# A nanobody on the helical face of a STAS domain

A phenylalanine stood out on this target, a STAS domain-containing protein from Desulfobacterales. It was the second of an adjacent pair on a helix, and all three binding loops of the starting nanobody (CDR1, CDR2 and CDR3) converged on it.

Target sequence: MRINRDNNTLFLIPDTNLVASQIEQLRDFFLEALTGHPDVSTVILQVDGIDTVDSLGVNLIIGIYRQVTSESKLFKITGAGNKFLKVAAFFHFSALFSISGEEKSR

Starting nanobody: QVQLVESGGGMVQPGGSLRLSCAASGFTSNFPGMSWVRRAPGKGPEWVSTIFVRNGITNYADSVKGRFTISRDNAKNTLYLQMNSLKPEDTALYYCAALDLRSNRIHWGQGTQVTVSS

Structure prediction before any mutation:
Amino acid sequence: MRINRDNNTLFLIPDTNLVASQIEQLRDFFLEALTGHPDVSTVILQVDGIDTVDSLGVNLIIGIYRQVTSESKLFKITGAGNKFLKVAAFFHFSALFSISGEEKSR
Amino acid sequence: QVQLVESGGGMVQPGGSLRLSCAASGFTSNFPGMSWVRRAPGKGPEWVSTIFVRNGITNYADSVKGRFTISRDNAKNTLYLQMNSLKPEDTALYYCAALDLRSNRIHWGQGTQVTVSS
């Protein structure tokens, strides 16, 4: 798991699928990153190469969204593959936050 | 076997109210959320609302926001849609749906008809 910052944007870059076995570690990682960067205005979850999200993974995403927006910040997901985008379409994440697919998909 | 059964549809005049129910059986805690989708005559499917069951976050299409309320009774494993201030354009077959993230399959009910006309 990595973070990166560019001006007022915090990038959260998981290196594991968003599944039950990883949720506690991912939650701790995200909370520490948010607490460590209280002055950013935008938080981007980069899911490049992450194909699998289970029910706890969806709940984690929605929990992060709630936390970020409660701080009046913008939340986005980028780098979503086809399987991830199918999940996002079913739950209409695009009505809550910006979600986009992998760069260079064409 | 997963089954979703909708009920509560019917005929109502403009401005009226209906409450739809969706009884779920054969489900496990693998479904992070449930949705209502509607299909009006001559149109494709239109997403209406989603509820995320663990944290209670709800999401609505702009066309129904402020008029419709999605809710769930976790003990009964039942999804509801309270529809107020109904308009003729709300006339549609209403389906509940759930995505099983284990199999990546969407489960649909058979739908319940809502007709809004004078």
């Amino acid at each position: 798991m990595r973070i990166n910052r560019d001006n007022n944007t915090l990038f959260l870059i998981p290196d594991t699928n968003l599944v039950a076995s990883q949720i506690e570690q991912l939650r701790d990682f995200f909370l520490e990153a948010l607490t460590g960067h209280p002055d950013v205005s935008t938080v981007i979850l980069q899911v490049d190469g992450i194909d699998t999200v289970d029910s706890l993974g969806v709940n984690l995403i929605i929990g992060i969204y709630r936390q970020v927006t409660s701080e009046s910040k913008l939340f986005k997901i980028t780098g979503a593959g086809n399987k991830f985008l199918k999940v996002a379409a079913f739950f209409h994440f695009s009505a809550l936050f910006s979600i986009s697919g992998e760069e260079k998909s064409r | 076997q997963v089954q979703l059964v909708e009920s509560g549809g019917g005929m109502v005049q403009p401005g009226g109210s209906l409450r739809l129910s969706c009884a779920a059986s054969g489900f496990t805690s693998n479904f992070p959320g449930m949705s209502w989708v509607r299909r009006a005559p001559g149109k494709g499917p239109e997403w209406v609302s989603t509820i995320f069951v663990r944290n209670g976050i709800t999401n609505y299409a702009d066309s129904v926001k402020g008029r419709f309320t999605i809710s769930r009774d976790n003990a009964k494993n039942t999804l509801y849609l309270q529809m107020n201030s109904l308009k003729p354009e709300d006339t549609a077959l209403y389906y509940c749906a759930a995505l099983d993230l284990r199999s990546n399959r969407i489960h649909w009910g058979q739908g319940t008809q809502v007709t809004v006309s004078s």

Every structure and binding effect described here was computed, not measured. Residues are numbered sequentially along each chain, without an antibody numbering scheme.

That phenylalanine was the target's F91. With V87, F90, F93 and L96 it formed a hydrophobic patch, beside a helix running from S55 to R66. Each variant was built on the best design so far, called the baseline, and compared with it.

## CDR1 and the target's S55, F90 and F91

Carrying F31Y, the binder was predicted to be no different from the baseline. Position 31 in CDR1 only grazed the target's S55, with or without the added hydroxyl. A backbone hydrogen bond from the binder's N55 to the target's R66 disappeared at no evident cost, and the starting design stayed in place.

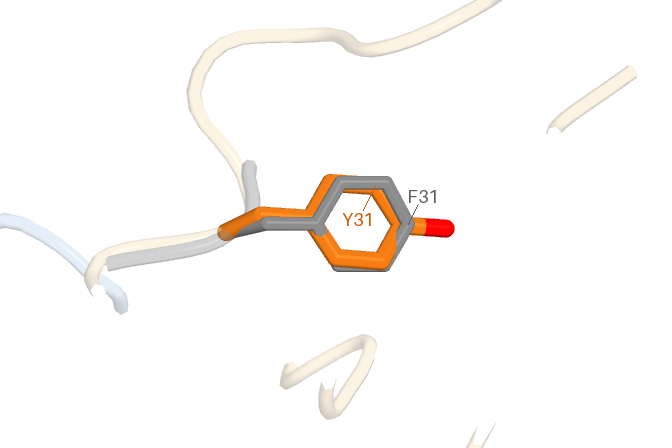
F31Y, with the old side chain in gray and the new one in orange; target residues, blue in the close-ups, are too distant to appear here. Each close-up shows one of several predicted models, with close polar atoms joined by dashes; some don't hold up in repeat predictions, and the text doesn't count them.

Introducing F31Y/S35D brought a steep decline in predicted binding. The binder's S35 had sat at the edge of the target's F90, and the variant could not be placed on the target with confidence. Since F31Y alone was neutral, the aspartate was the likely cause, perhaps because a charge is costly to bury beside a phenyl ring.

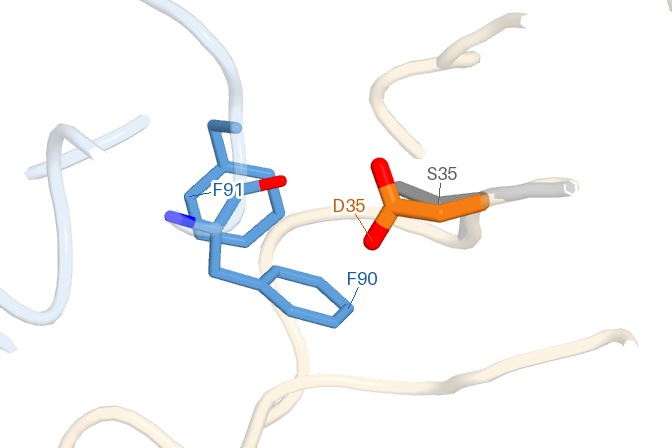
S35D with the target's F90 and F91, the variant laid onto the earlier design's pose.

G33L, applied to this binder, yielded a far looser binder in the prediction. G33 had lain just within reach of the target's F91, and with leucine there no reliable pose emerged. Glycine has no side chain, so this spot may have had no room for one.

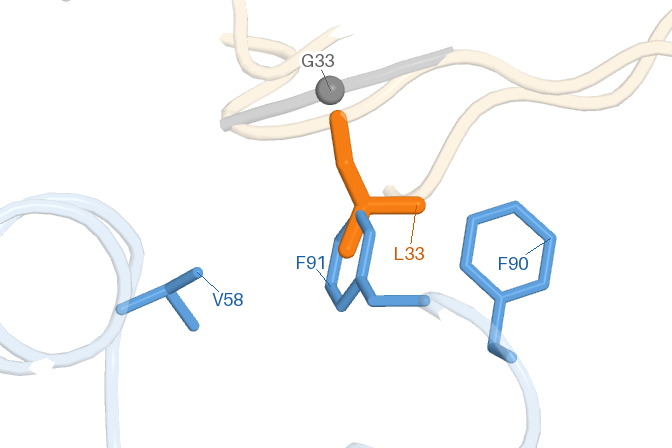
G33L overlaid on the earlier pose, with the target's V58, F90 and F91.

Our model suggested that S29F/P32S hindered recognition of the target. The binder's S29 had made a backbone hydrogen bond to the target's S55, while P32 had rested against the target's S55, V58 and F91. The variant's placement was uncertain. Losing proline's rigid, nonpolar ring was a plausible cause, but the two mutations could not be separated.

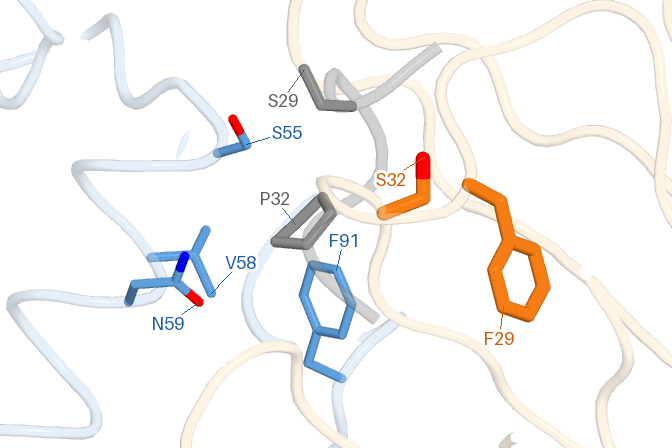
S29F/P32S overlaid on the earlier pose, with the target's S55, V58, N59 and F91.

## CDR2 along the helix bearing I62

N55F, when placed in the baseline, shifted predicted binding strongly in its favor. The asparagine in CDR2 had offered a backbone hydrogen bond to the target's R66. Phenylalanine instead lay along the target helix, against N59, I62, G63 and R66. A glycine such as G63 leaves a shallow hollow on a helix, and covering it with a flat ring probably explained much of the gain.

Nearby, the binder's F52 reached the target's L96, and its I57 reached the target's Y65. The hydrogen bond from binder S29 to target S55 was lost, as was the contact of binder R54 with target L56. The N55F design became the baseline.

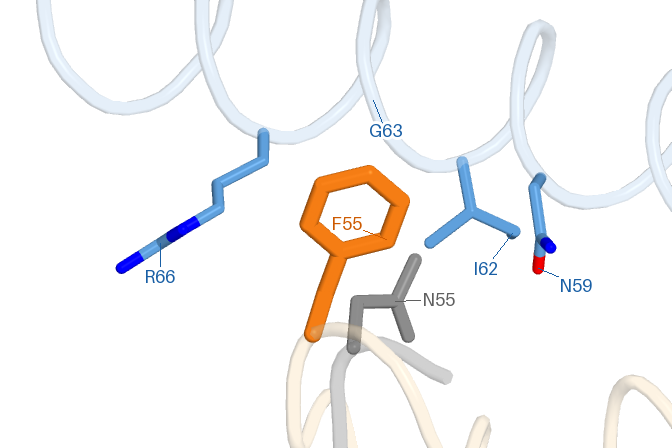
N55F with the target's N59, I62, G63 and R66.

## CDR1 and CDR3 around the phenylalanine pair

The P32L/N104S variant was one to drop, expected to bind the target far worse. No dependable pose was found. N104 in CDR3 had no stable target contact in this baseline, whereas P32 had fitted against the target's S55, V58 and F91, so suspicion fell on the loss of proline, without proof.

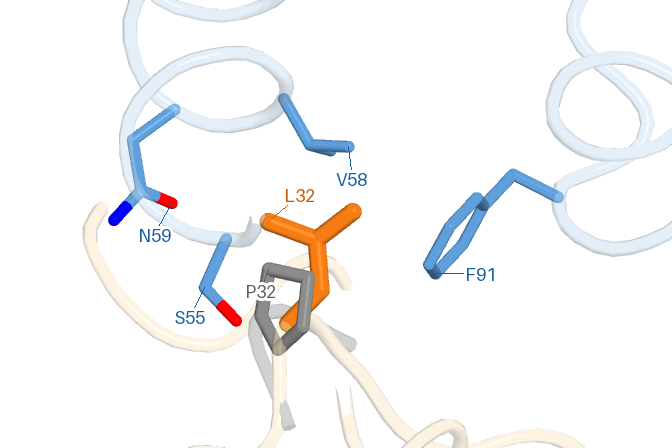
P32L overlaid on the earlier pose, with the target's S55, V58, N59 and F91.

Carrying L99F/R102Y, the nanobody was predicted to be a weaker binder than the baseline. In CDR3, L99 had leaned on the target's F90 and F91, and phenylalanine kept both while adding K86 and V87. Position 102 made no lasting contact as either arginine or tyrosine.

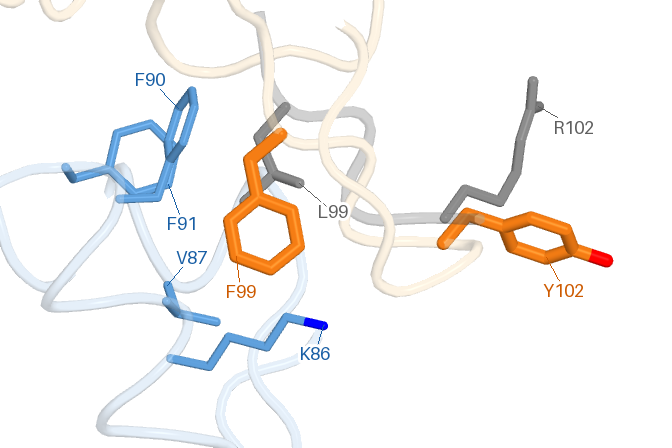
L99F/R102Y with the target's K86, V87, F90 and F91.

Introducing L99F alone also brought a decline in computed binding, so R102Y was not needed for the loss. The ring again spread over the target's K86, V87, F90 and F91. The contacts did not explain the result: the side chain touched more of the target, yet the design fared worse.

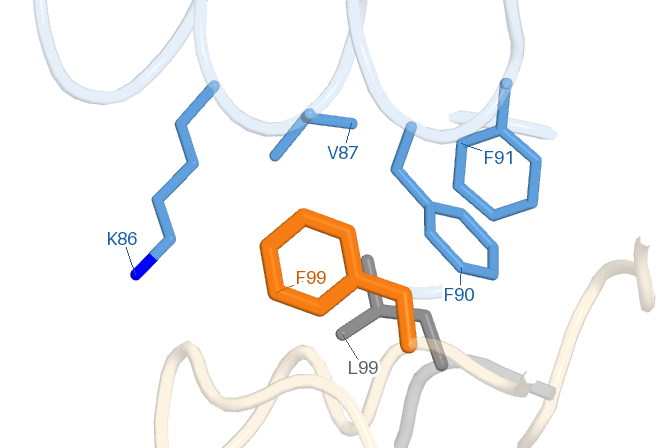
L99F with the target's K86, V87, F90 and F91.

P32L/L99F, applied to the baseline, yielded a much looser binder in the model. L99F alone had still given a defined pose, but adding P32L left none that could be trusted and deepened the loss. This pointed more directly at position 32, where proline may both shape CDR1 and fit compactly against the target's V58 and F91.

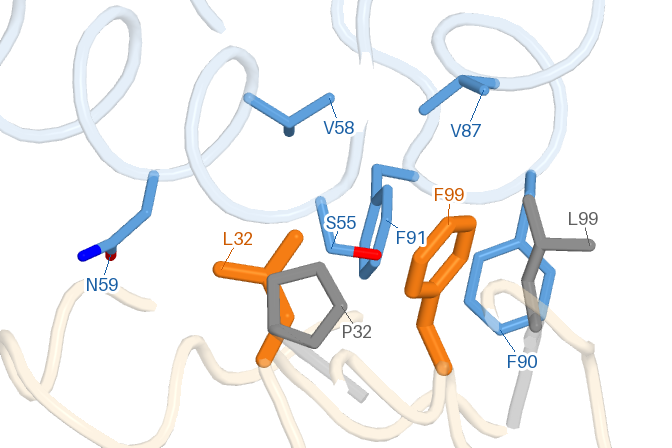
P32L/L99F with the target's S55, V58, N59, V87, F90 and F91.

Our model suggested that G33A hindered recognition of the target. The added methyl group made firmer contact with the target's F91, but in CDR3, A97 lost the target's F90 and L101 lost its V87. Even a small side chain here seemed to disturb the neighboring loop's fit, consistent with the larger penalty for leucine.

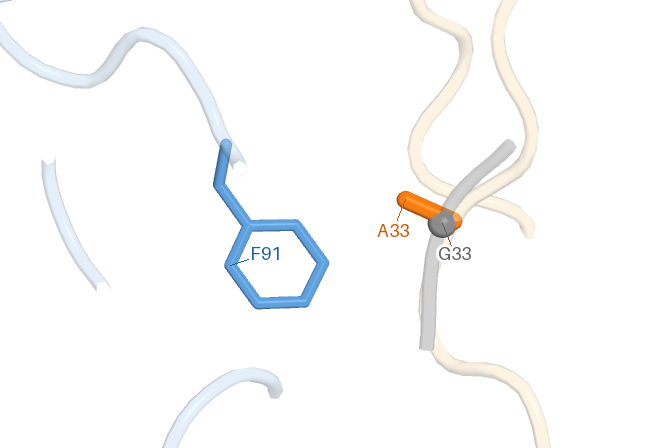
G33A with the target's F91.

## The flanks at R66, S55 and F90

I57E/I106G, when placed in the baseline, shifted predicted binding sharply for the worse. I57 in CDR2 had touched the target's I62, Y65, R66 and L96. Glutamate kept I62 and R66 and formed a salt bridge with the latter, but gave up Y65 and L96. Glycine at 106 removed a CDR3 contact with the target's F90, and the binder's N59 lost its hydrogen bond to the backbone of target H92. Whichever mutation mattered more, the new charge pair apparently could not repay the lost packing.

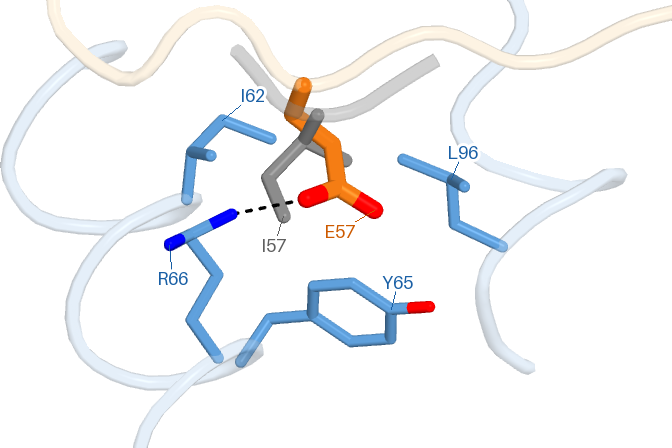
I57E with the target's I62, Y65, R66 and L96.

The N30R/S35I variant was a keeper, predicted to bind the target better. Arginine at 30 made the same backbone hydrogen bond to the target's S55 as asparagine had. Isoleucine at 35 settled against the target's F90, which serine had only brushed. In CDR2, T50 gained packing against the target's F91 and a hydrogen bond to its backbone, and the binder's N59 moved its hydrogen bond from the backbone of target H92 to that of A95.

A preference for nonpolar side chains beside F90 would fit both this result and that of S35D, although neither new mutation was tried alone. Both joined N55F in the baseline.

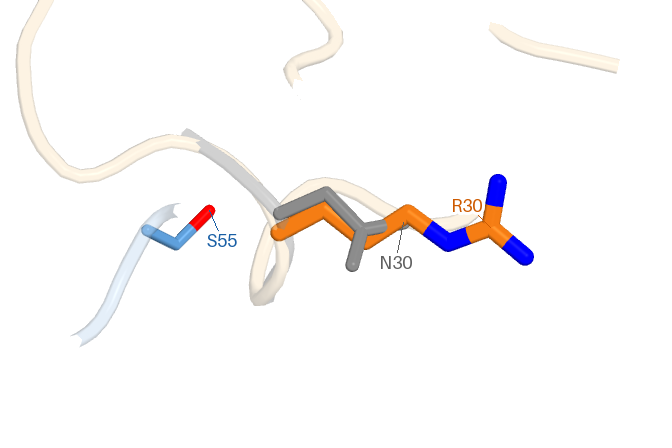
N30R with the target's S55.

## The center of the site and the rim at the target's N59

Carrying R54S/A98W, the binder was expected to be weaker than the baseline. R54 in CDR2 had lain against the target's N59, which the shorter serine hardly reached. Tryptophan at 98 in CDR3 made no more of the target's F90 than alanine had, and the neighboring L99 lost the target's F91. Either mutation could have been responsible.

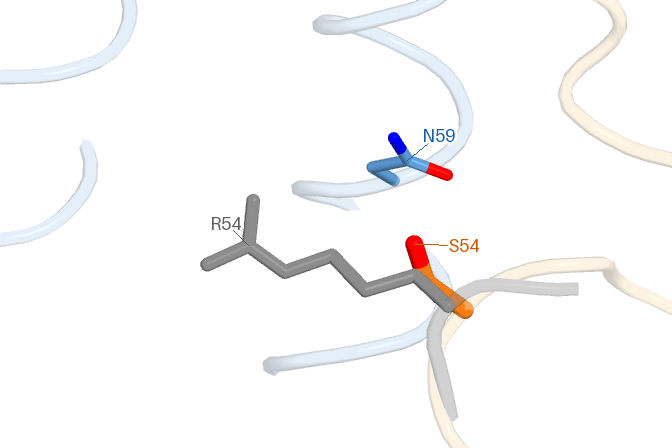
R54S with the target's N59.

Introducing F52V produced a large drop in predicted binding. This CDR2 ring had bridged both halves of the site, touching the target's V58 and I62 on one side and F91, F93 and L96 on the other. With valine, no convincing pose remained. Valine is also hydrophobic, so the ring's size and reach were probably what mattered.

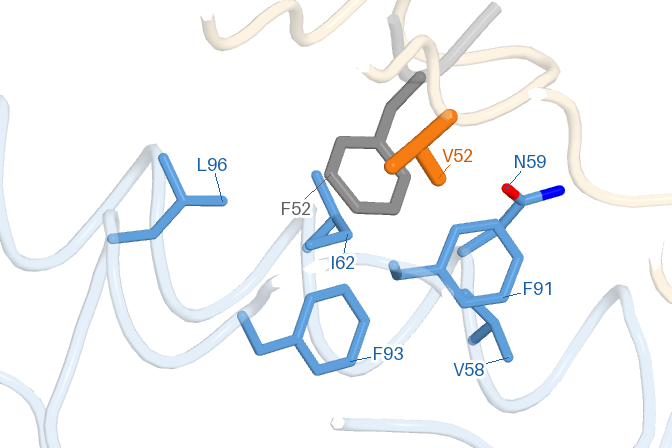
F52V with the target's V58, N59, I62, F91, F93 and L96.

G33E/L99N, applied to this binder, yielded far looser computed binding. Glutamate pressed against the target's F91, while asparagine at 99 kept only F90 of the target's V87, F90 and F91. In CDR1, R30 lost its hydrogen bond to the target's S55, and P32 lost the target's S55 and V58.

A new backbone hydrogen bond from binder F55 to target R66 and a contact from binder L101 to target F91 did not compensate. Both mutations put polar groups on a greasy surface, and both may have contributed.

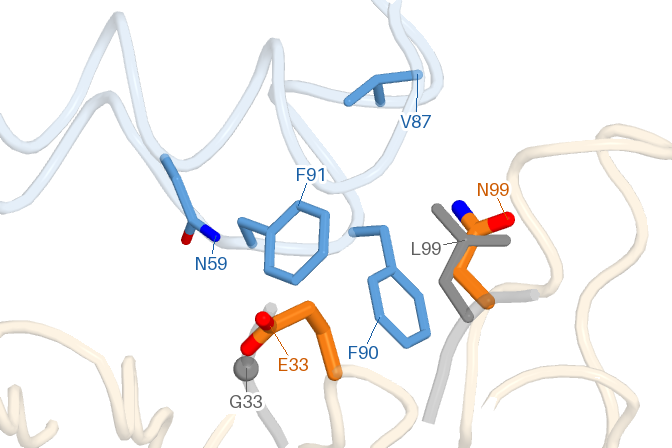
G33E/L99N with the target's N59, V87, F90 and F91.

Our model suggested that R54H did not appreciably affect recognition of the target. Histidine rested on the target's N59 as arginine had, which implied that this contact needed neither arginine's length nor its charge. The baseline kept R54.

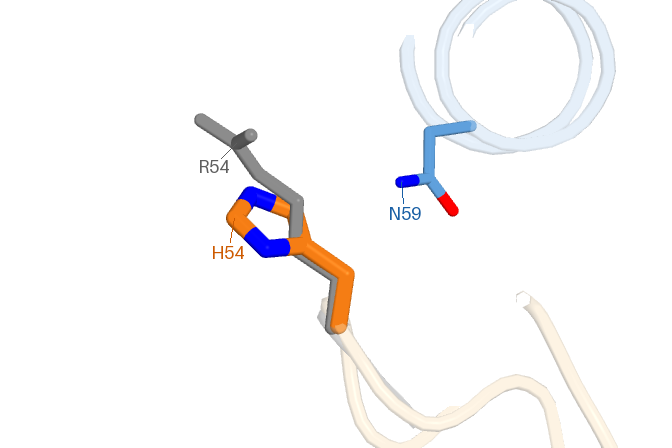
R54H with the target's N59.

F55Y/T58W, when placed in the baseline, shifted modelled binding very unfavorably. Tyrosine kept the contacts with the target's N59, I62, G63 and R66 and added a hydrogen bond to the backbone of that N59. T58 had skimmed the target's L96, and tryptophan found no consistent partner. These contacts did not account for so large a loss, and neither mutation could be singled out.

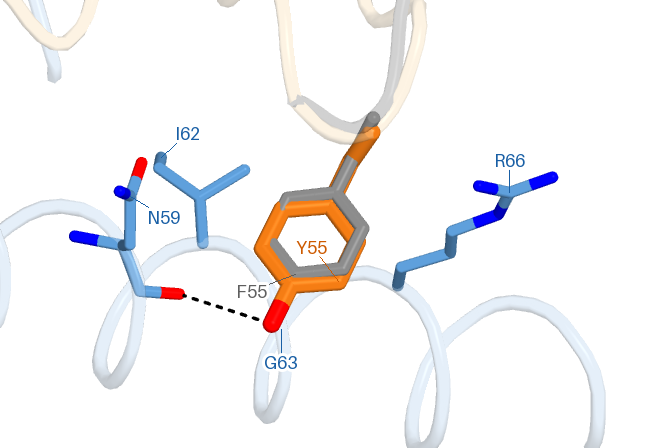
F55Y with the target's N59, I62, G63 and R66.

## The loops facing V58, V87 and F90

The P32N/A98I variant was a drop, predicted to bind far worse. Asparagine at 32 stayed against the target's S55 and V58 and formed hydrogen bonds with the target's N59 and the S55 backbone, but no longer touched F91. Isoleucine at 98, like alanine, only grazed the target's F90, and the binder's L99 also came away from F91. The pair seemed to have traded valuable packing for hydrogen bonds, which often gain little because they replace bonds to water.

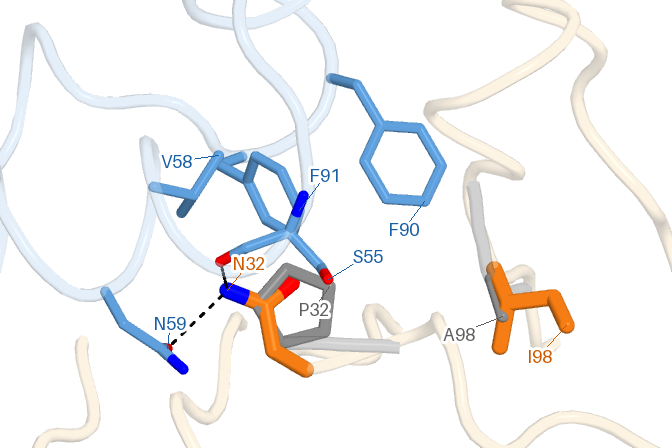
P32N/A98I with the target's S55, V58, N59, F90 and F91.

Carrying L99Y, the binder was predicted to be about as strong as the baseline. Tyrosine kept leucine's contacts with the target's V87, F90 and F91 and added K86. Phenylalanine had touched the same residues and fared worse, so ring size alone could not explain that earlier loss. The hydroxyl or the changed baseline may have made the difference. L99 was retained.

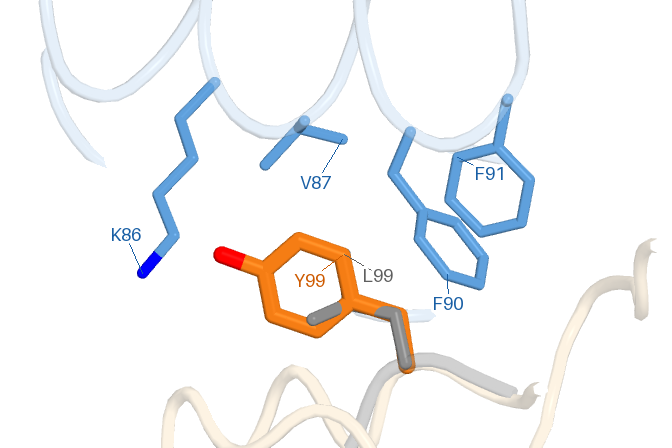
L99Y with the target's K86, V87, F90 and F91.

## The interface as a whole

The best design carried N30R/S35I/N55F. It was predicted to bind far better than the starting nanobody, and its interface was modelled with confidence.

Final nanobody: QVQLVESGGGMVQPGGSLRLSCAASGFTSRFPGMIWVRRAPGKGPEWVSTIFVRFGITNYADSVKGRFTISRDNAKNTLYLQMNSLKPEDTALYYCAALDLRSNRIHWGQGTQVTVSS

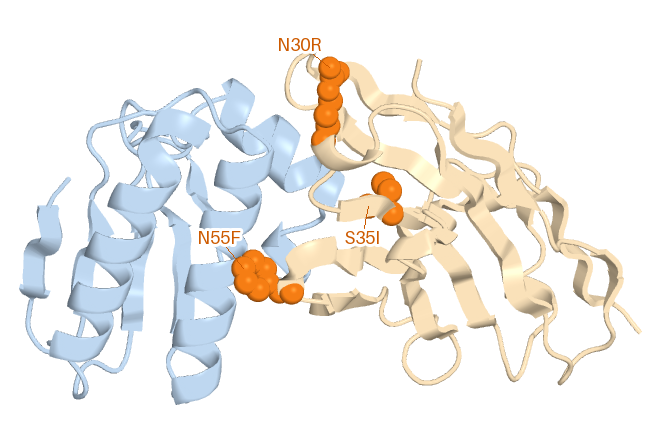
The final complex, with the target in pale blue, the binder in pale orange and the side chains that differ from the start as orange spheres.

The predictions favored a binder that covered this target's hydrophobic face with closely fitting nonpolar side chains. In CDR2, that meant phenylalanine at 52 to span the target's I62 and F91, and phenylalanine at 55 over its G63, the two choices most clearly supported by single mutations in that loop. The binder's I57 extended the cover to the target's Y65 and L96. Around the target's F90, the favored design used I35, L99 and I106, with tyrosine an acceptable alternative at 99.

In CDR1, the predictions favored proline at 32 and glycine at 33, both close to the target's F91. The edges were more forgiving, accepting tyrosine at 31 and histidine at 54. The changes to avoid were adding a side chain at 33, shrinking 52, replacing P32, and placing charged or polar groups against the target's phenylalanines. Variants that gained a salt bridge or hydrogen bond while giving up packing on the hydrophobic patch were predicted to bind worse.